The starting design is a helical minibinder of 68 residues, modelled against a putative NADPH-quinone reductase from Bacteroidota, or possibly one domain of it.

Target sequence: MSKLVIVAHPSLKDSLINRIWLAELANHPDALEIHSLYEKYPDLNFDVAAEQALLSKYDEIVFQFPLHWFNVPFALKKYLDEVFTYGWAFGPGGDKMKGKKIRFAVSTGGTKDTYESRITLDDLLKPMSVTFHYCGCEVLPSHVFYGASTQPAEDAVVSNAREYANQILG

Starting design: SPPTVRDLLIRYAEFELREERRRRGPGSPGADLAELAELIDENLELARQPYGPDAADDPEARALRARL

Predicted structure:
């Protein structure tokens, strides 16, 4: 019943939104395990067996990250490349992610309107969704905060974080 | 009433301390209170909210420091 939240943010001290998200989730320690890749692995040298064992414990996994350069942060890409191995996540016998539910929690610096004048977030996340579909996962609707760099209104920040927790726990 | 950004940043500071103790082991109650006050100050200063400039004088952080 508990769920795993993998945080791929290189500098949480620089992100109000990602810290406020985690503050709301931290109110539910029996329901959620929070795993920050940069806290655990400052050099991003992942212990592949330990990460695979951790992922295996949960039926629902949330990836929380900022959008950097219209893409996922480098740490998350490296995590997928190194942890989601042949014979574990895909290929013959590679069924360890099959049937798991995946959710993305994504913050962006720019506003929705300014940001999406180029490309939608759904389109930007498609390669991630295809990756998890290929591994046999179900991809759930994303949680998003647009405009983290625009000094967003307090009510918007607080309500978004409550909604994040409700989506995960609900 | 819903928590404010300030309330949530204080909660985040508590989470940070909890994670620090998982990594380095338990501290004394006095050292924990002092570190928590520092984490609260840091998190509130970084927020730059209308209420953020008063973070060093935040009543909750001051109450914690007074117990030191």
């Amino acid at each position: 019943m508990s769920k795993l939240v993998i945080v791929a943010h290189p500098s949480l001290k620089d992100s109000l939104i990602n810290r406020i998200w985690l503050a709301e989730l931290a109110n539910h320690p029996d329901a959620l395990e929070i795993h920050s890749l940069y806290e655990k692995y400052p050099d991003l040298n992942f212990d592949v067996a330990a990460e695979q064992a951790l992922l295996s414990k949960y039926d629902e996994i949330v990836f929380q990250f900022p959008l950097h350069w219209f893409n996922v942060p480098f740490a998350l890409k490296k995590y997928l490349d190194e942890v989601f191995t042949y014979g574990w996540a895909f290929g013959p016998g590679g069924d360890k992610m099959k049937g798991k539910k995946i959710r993305f929690a994504v913050s962006t610096g720019g506003t929705k309107d300014t940001y999406e004048s180029r490309i939608t977030l759904d389109d930007l996340l498609k390669p991630m969704s295809v990756t998890f579909h290929y591994c046999g996962c179900e991809v759930l609707p994303s949680h998003v905060f647009y405009g983290a760099s625009t000094q967003p209104a307090e009510d918007a920040v607080v309500s978004n974080a409550r909604e994040y927790a409700n989506q995960i726990l609900g | 009433s819903p928590p404010t950004v300030r309330d949530l940043l204080i909660r985040y500071a508590e989470f940070e301390l909890r994670e620090e103790r998982r990594r380095r082991g338990p501290g004394s109650p006095g050292a924990d209170l002092a570190e928590l006050a520092e984490l609260i100050d840091e998190n509130l200063e970084l927020a730059r909210q209308p209420y953020g400039p008063d973070a060093a004088d935040d009543p909750e952080a001051r109450a914690l420091r007074a117990r030191l």

The binder sits mainly on its first helix. Val5, Leu8 and Leu9 cover a greasy patch that includes the target's Leu16, Ile20, Val157 and Val158. Further along, Arg11 forms a salt bridge with target Glu24, Tyr12 lies against target Arg19 and Leu22, and Phe15 meets target Ala26 and Ile34. From the second helix, Asn43 hydrogen-bonds to target Arg19.

All structures and outcomes here come from computational prediction of the interface, and none is measured. Each candidate is compared with the baseline, the best design up to that point. Residues belong to the binder unless marked as the target's.

## Candidate 1: positions 57 and 68

With glycine in place of Asp57 and glutamine in place of Leu68, the binder is predicted to bind better. Neither original loop residue has a steady contact, and Gly57 adds none. The pose shifts, however, and the terminal Gln68 settles against target Pro66, Thr108 and Gly109. Its amide can hydrogen-bond as leucine's side chain cannot, and it engages the backbone of target Leu67 and Gly109, while its own backbone bonds to target His9 and Ser15. This anchor is the likely explanation, though it is not tested alone. Both substitutions enter the baseline.

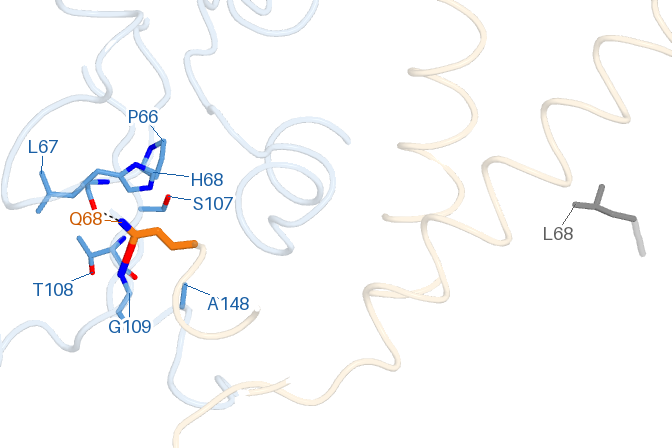
Glutamine (orange) in place of Leu68 (gray, old binder laid onto the new pose), with target residues including Pro66, Thr108 and Gly109 in blue. Only one of the repeated predictions is pictured each time, with dashes for its possible hydrogen bonds; only those that persist from model to model count as bonds in the text.

## Candidate 2: positions 30 and 41

Glutamate in place of Gly30 and arginine in place of Asp41 leave computed binding about level. Neither of these second-helix positions touches the target steadily, before or after, so the new charges have no partner there. The baseline stays.

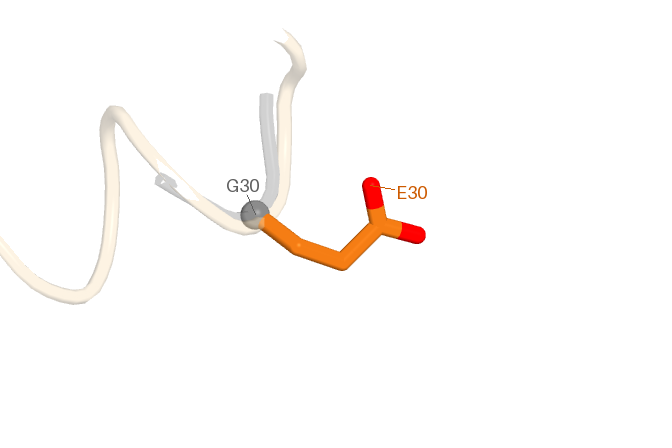
Glutamate in place of Gly30, with no target residue close enough to draw.

## Candidate 3: positions 2, 8 and 15

With alanine in place of Pro2, methionine in place of Leu8 and tyrosine in place of Phe15, the modelled complex seems more loosely bound. Met8 and Tyr15 keep their predecessors' partners, while Ala2 gives up a faint contact with target Val158 and Arg162. The pose shifts and Gln68 loses its bond to target Ser15. These small changes do not single out a cause.

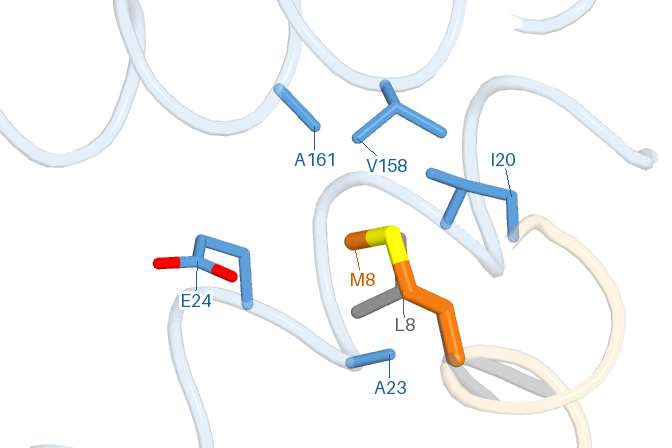
Methionine in place of Leu8, beside target Ile20, Ala23, Glu24 and Val158.

## Candidate 4: positions 5 and 52

Given phenylalanine in place of Val5 and tyrosine in place of Gly52, the binder is expected to bind worse. Phe5 reaches more of the greasy patch, including target Ile20 and Val158, but loses the backbone hydrogen bond to target Glu154, and neighbouring Leu9 leaves target Leu16. Tyr52, in a loop, finds no steady partner. The bulky ring may unsettle the helix even as it adds contacts.

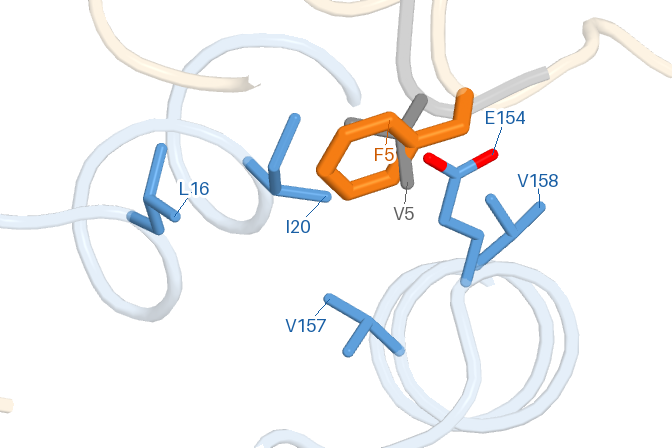
Phenylalanine in place of Val5, near target Ile20, Glu154, Val157 and Val158.

## Candidate 5: positions 51 and 67

Histidine in place of Tyr51 and tyrosine in place of Arg67 are strongly negative for predicted binding. In the second helix, Tyr51 rests against target Leu16 and Gln151, whereas the smaller histidine hydrogen-bonds to Gln151 but leaves that leucine. Tyr67 loses a slight contact with target Asp14. Leu9 also leaves target Leu16, and Asn43 releases target Arg19. Uncovering the hydrophobic leucine plausibly contributes.

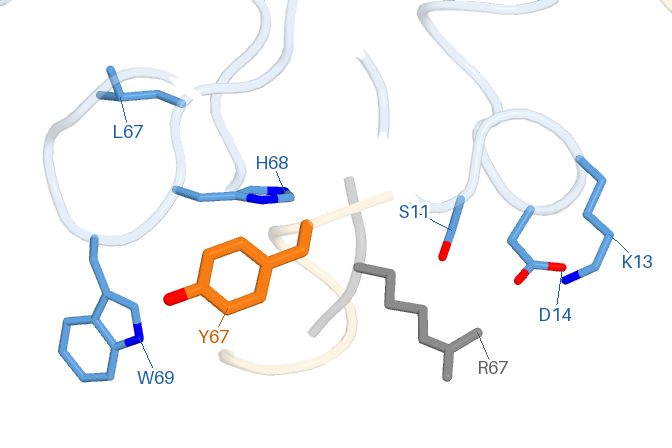
Tyrosine in place of Arg67, near target Lys13, Asp14 and His68.

## Candidate 6: positions 11 and 64

With lysine in place of Arg11 and lysine in place of Leu64, the complex is modelled as less tightly bound. Lys11 keeps the positive charge but loses the salt bridge to target Glu24 and the hydrogen bond to target Asn27, suggesting that arginine's broad, forked tip matters. Position 64 has no steady contact either way. The pose also shifts, costing Gln68 part of its hold.

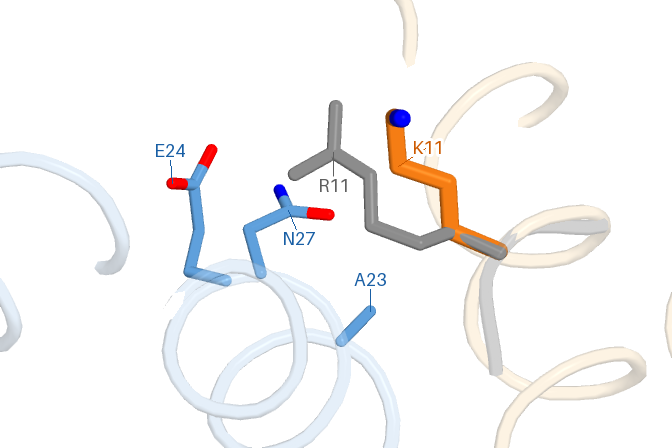
Lysine in place of Arg11, beside target Ala23, Glu24 and Asn27.

## Candidate 7: position 43

With glutamine in place of Asn43, the binder is predicted to bind worse. The longer amide still hydrogen-bonds to target Arg19, but the pose shifts. New contacts form with target Lys13 and Trp69, while Leu8 leaves target Glu24, Leu46 leaves target Asp14 and Gln68 releases target Ser15. Accommodating one extra carbon may displace the binder.

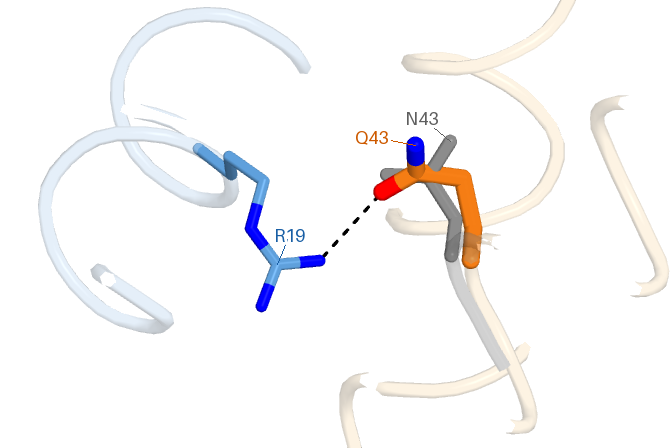
Glutamine in place of Asn43, beside target Arg19.

## Candidate 8: position 50

Tyrosine in place of Pro50 is positive for computed binding. Proline, in the second helix, makes no steady contact. Tyrosine lies against target Leu16 and Pro152 and hydrogen-bonds to the backbone of target Ala148, while its own backbone bonds to target Gln151. A ring tipped with a hydroxyl appears to suit this mix of greasy surface and exposed backbone, outweighing some lost Gln68 contacts. Tyr50 joins the baseline.

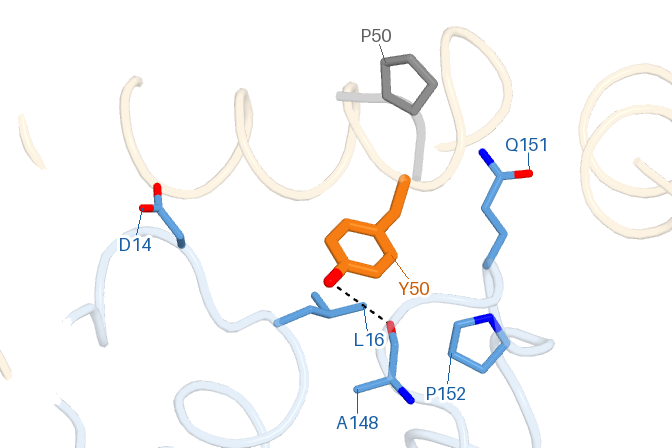
Tyrosine in place of Pro50, among target Leu16, Ala148, Gln151 and Pro152.

## Candidate 9: positions 8, 16 and 62

With glutamate in place of Leu8, proline in place of Glu16 and tyrosine in place of Arg62, predicted binding is far weaker. The model cannot place this binder reliably, so explanations rest on the baseline. Glu8 would bring a charge to target Ile20 and Val158, close to the like charge of target Glu24. Pro16 would remove a salt bridge with target Arg19 and could kink the first helix. Arg62 has no steady contact to lose.

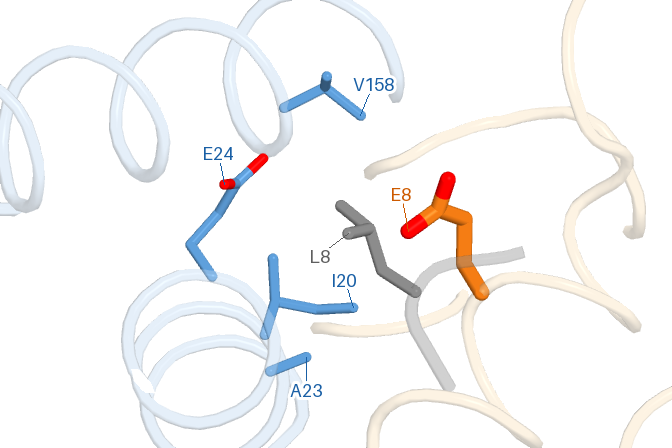
Glutamate in place of Leu8, laid onto the earlier pose beside target Ile20, Glu24 and Val158.

## Candidate 10: position 5

With leucine in place of Val5, the binder is expected to bind about as well. Valine touches only target Glu154 in this baseline, and leucine extends to target Ile20 and Val158. A few hydrogen bonds appear elsewhere too, yet the added contacts bring no clear gain. Val5 is retained.

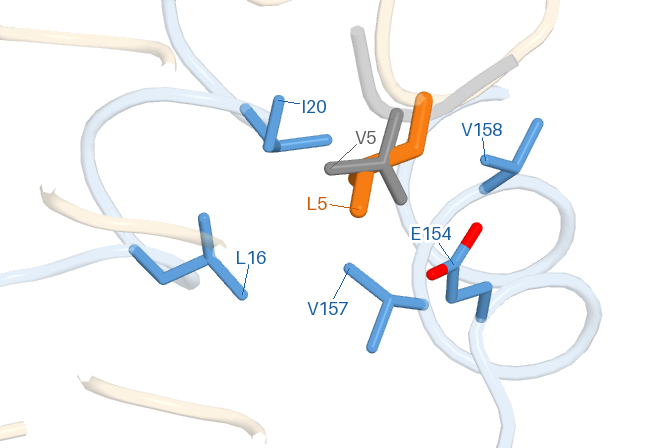
Leucine in place of Val5, near target Ile20, Glu154 and Val158.

## Candidate 11: positions 12, 15 and 51

Tryptophan in place of Tyr12, methionine in place of Phe15 and glutamate in place of Tyr51 sharply reduce computed binding. No dependable pose emerges. Tryptophan might crowd target Arg19 and Leu22, methionine lacks the flat ring that covers target Ala26 and Ile34, and Glu51 would face hydrophobic Leu16 and acidic Glu154 on the target. Any of these could contribute.

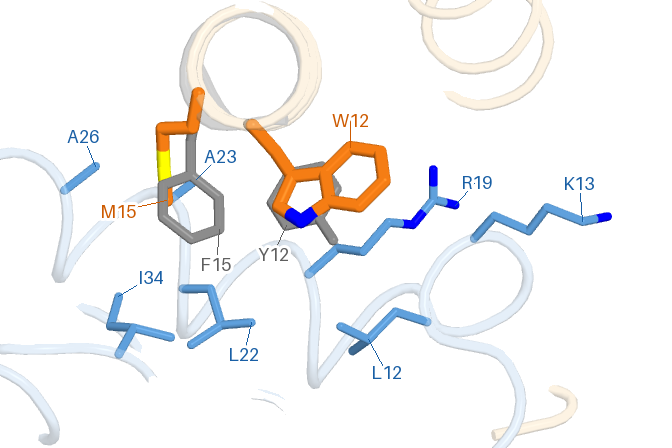
Tryptophan in place of Tyr12 and methionine in place of Phe15, near target Arg19, Leu22, Ala26 and Ile34.

## Candidate 12: positions 8 and 11

With asparagine in place of Leu8 and histidine in place of Arg11, the modelled complex seems much more loosely bound. Short, polar Asn8 keeps target Ile20 but loses target Ala23, Glu24 and Val158. His11 hydrogen-bonds to target Ala23 and Asn27 but makes no salt bridge. Hydrophobic cover and charge pairing disappear together, and both probably matter.

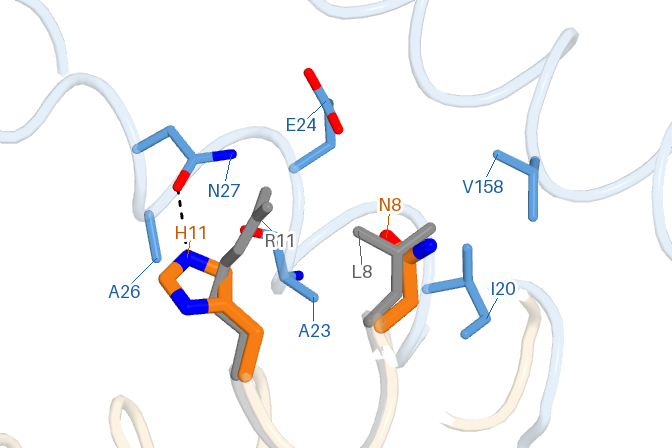
Asparagine in place of Leu8 and histidine in place of Arg11, near target Ile20, Ala23, Glu24 and Asn27.

## Candidate 13: positions 5, 8 and 43

Carrying leucine in place of Val5, isoleucine in place of Leu8 and glycine in place of Asn43, the binder is predicted to bind far worse. Leu5 alone is neutral, which points to the other two. Isoleucine, branched nearer the backbone, misses target Ala23 and Glu24. Glycine loses the hydrogen bond to target Arg19 and may loosen the second helix. That arginine also trades Glu16 for Glu42 as its salt-bridge partner.

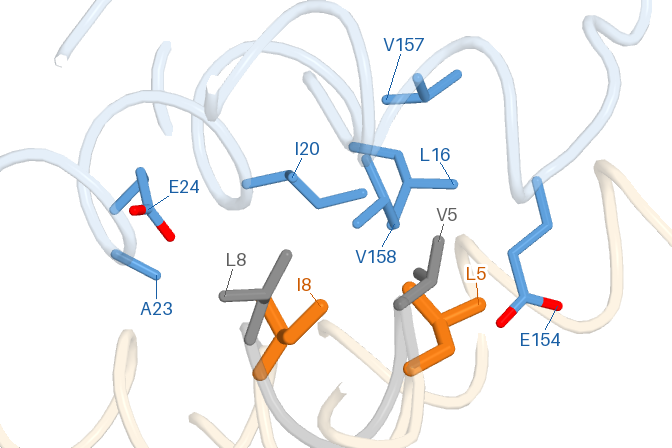
Isoleucine in place of Leu8 and leucine in place of Val5, near target Ile20, Glu154 and Val158.

## Candidate 14: positions 19 and 51

Phenylalanine in place of Glu19 and leucine in place of Tyr51 are strongly negative for modelled binding. Phe19, in the first helix, exchanges a glancing contact with target Ile34 for one with target Glu39. Leu51 still covers target Leu16 but loses target Glu154 and the hydrogen bond to the backbone of target Pro152. Hydrophobicity alone may therefore be insufficient at position 51.

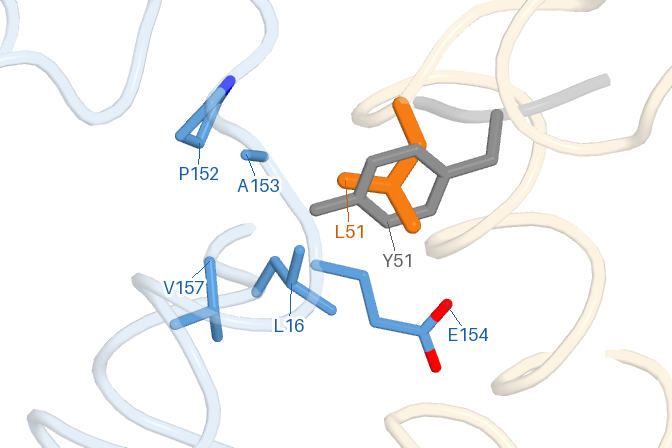
Leucine in place of Tyr51, near target Leu16, Pro152 and Glu154.

## Candidate 15: positions 5, 49 and 60

With leucine in place of Val5, alanine in place of Gln49 and alanine in place of Glu60, the predicted complex seems more tightly bound. Leu5 again reaches target Ile20 and Val158, and neither alanine makes a steady contact. Tyr50 leaves target Pro152 but hydrogen-bonds to the backbone of target Asp14 and Leu16, and Arg65 bonds to that of target Ser149. Since Leu5 alone is neutral, the alanines may help indirectly, perhaps by favoring their helices. All three are carried forward.

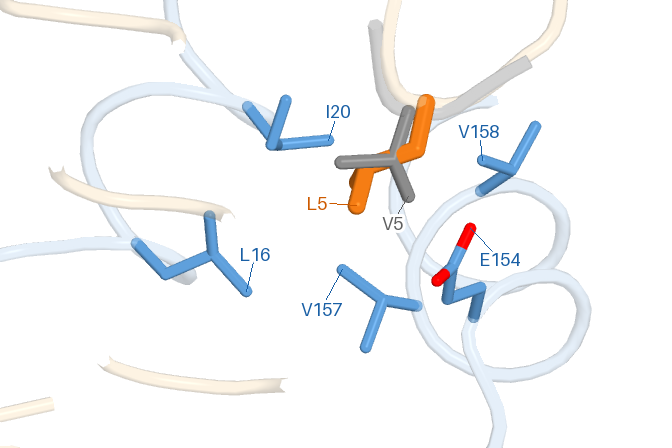
Leucine in place of Val5, beside target Leu16, Ile20, Glu154 and Val158.

## Candidate 16: positions 15, 16 and 67

With tyrosine in place of Phe15, tyrosine in place of Glu16 and glutamine in place of Arg67, the binder is expected to bind much worse. Tyr15 keeps its partners and adds target Leu22, but uncharged Tyr16 loses the salt bridge to target Arg19. In the third helix, Gln67 gains target Asp14 and loses a backbone bond to target His68. The newly gained bonds of Tyr50 and Arg65 also vanish, so the cost may be spread widely.

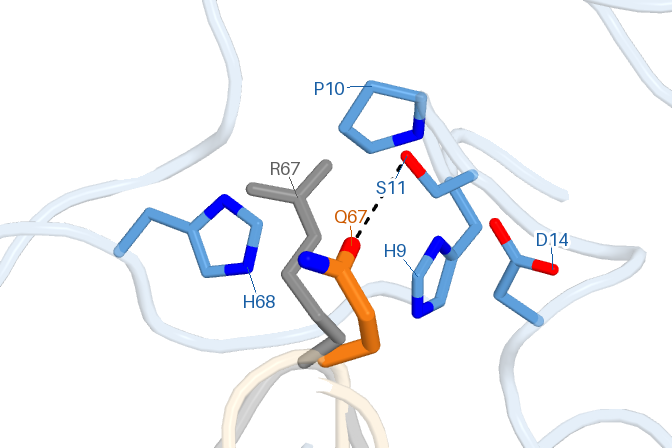
Glutamine in place of Arg67, near target His9, Asp14 and His68.

## Candidate 17: positions 4, 16 and 65

Proline in place of Thr4, lysine in place of Glu16 and lysine in place of Arg65 bring a large drop in computed binding. Pro4 loses only a faint touch on target Val158. Lys16 reverses the charge and pairs with target Glu39 instead of Arg19, apparently a poor exchange. Lys65 bonds to target Ser149 through its own backbone but no longer lies against it. Leu9 and Tyr50 also lose contacts with target Leu16.

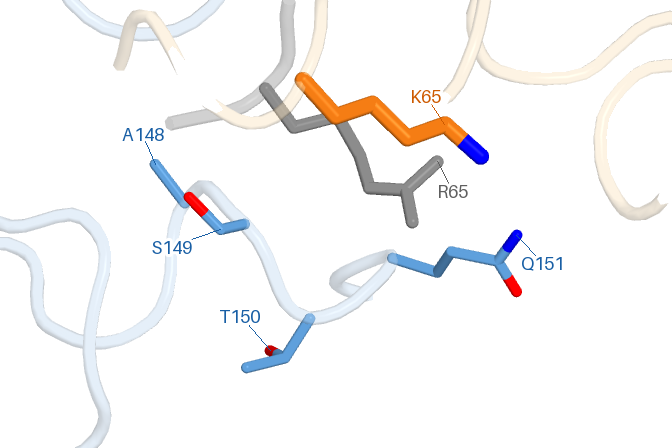
Lysine in place of Arg65, near target Ser149 and Gln151.

## Candidate 18: positions 5 and 68

With asparagine in place of Leu5 and methionine in place of Gln68, the complex is predicted to be far less tightly bound. Its pose is too uncertain to read. Asn5 would put a polar group on the greasy patch. Methionine lacks the amide with which Gln68 now bonds to target Ser107 and the backbone of target Leu67 and Thr108. Both ends of the binder may lose their hold.

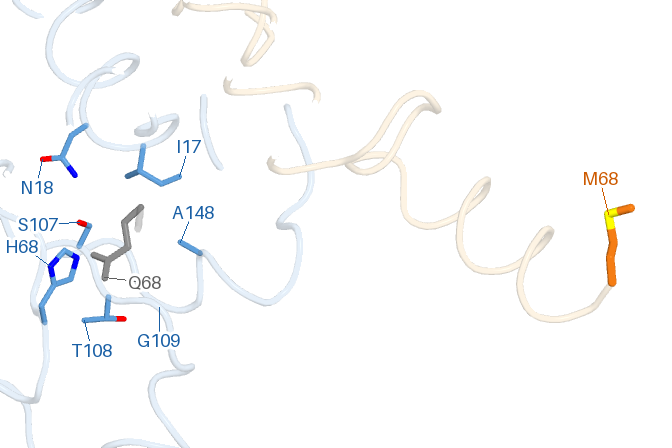
Methionine in place of Gln68, laid onto the earlier pose near target Ser107, Thr108 and Gly109.

## Candidate 19: position 30

With glutamate in place of Gly30, the binder is expected to bind about the same. Neither residue contacts the target steadily, consistent with a position outside the interface. Gly30 stays.

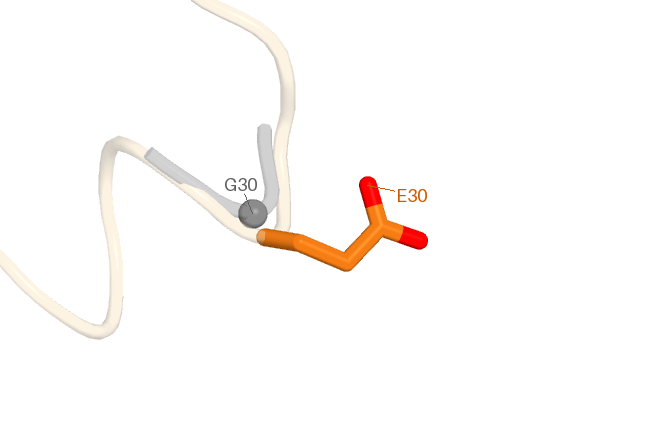
Glutamate in place of Gly30, too far from the target for any of its residues to appear.

## The resulting design and what the target favors

The best design is candidate 15, which carries Leu5, Ala49, Tyr50, Gly57, Ala60 and Gln68. It is predicted to bind far better than the start, with a confidently modelled interface.

Final design: SPPTLRDLLIRYAEFELREERRRRGPGSPGADLAELAELIDENLELARAYYGPDAAGDPAARALRARQ

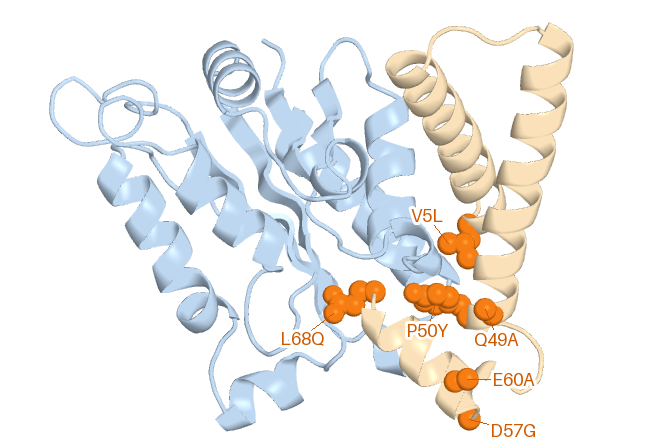
The whole final complex, with the target pale blue, the binder pale orange and side chains that differ from the start as orange spheres.

Along the first helix, the predictions favor aliphatic side chains over the target's Leu16, Ile20 and Val158: valine or leucine at position 5, and leucine at 8 and 9. Tyr12 and Phe15 continue that face. Arg11 complements target Glu24, while Glu16 and the short amide of Asn43 hold target Arg19.

Beyond that helix, they favor side chains that both fill space and hydrogen-bond. Tyr50 and Tyr51 cover target Leu16 and bond to exposed backbone, Arg65 engages target Ser149, and Gln68 anchors the tail beside target Ser107 and Thr108.

The predictions argue against polar residues on the greasy patch, removing the acid at position 16 and replacing Tyr51 or Gln68, although these lessons come from combined substitutions. Even close swaps, such as glutamine at 43, can lower predicted binding, and added charge away from the interface offers no evident benefit.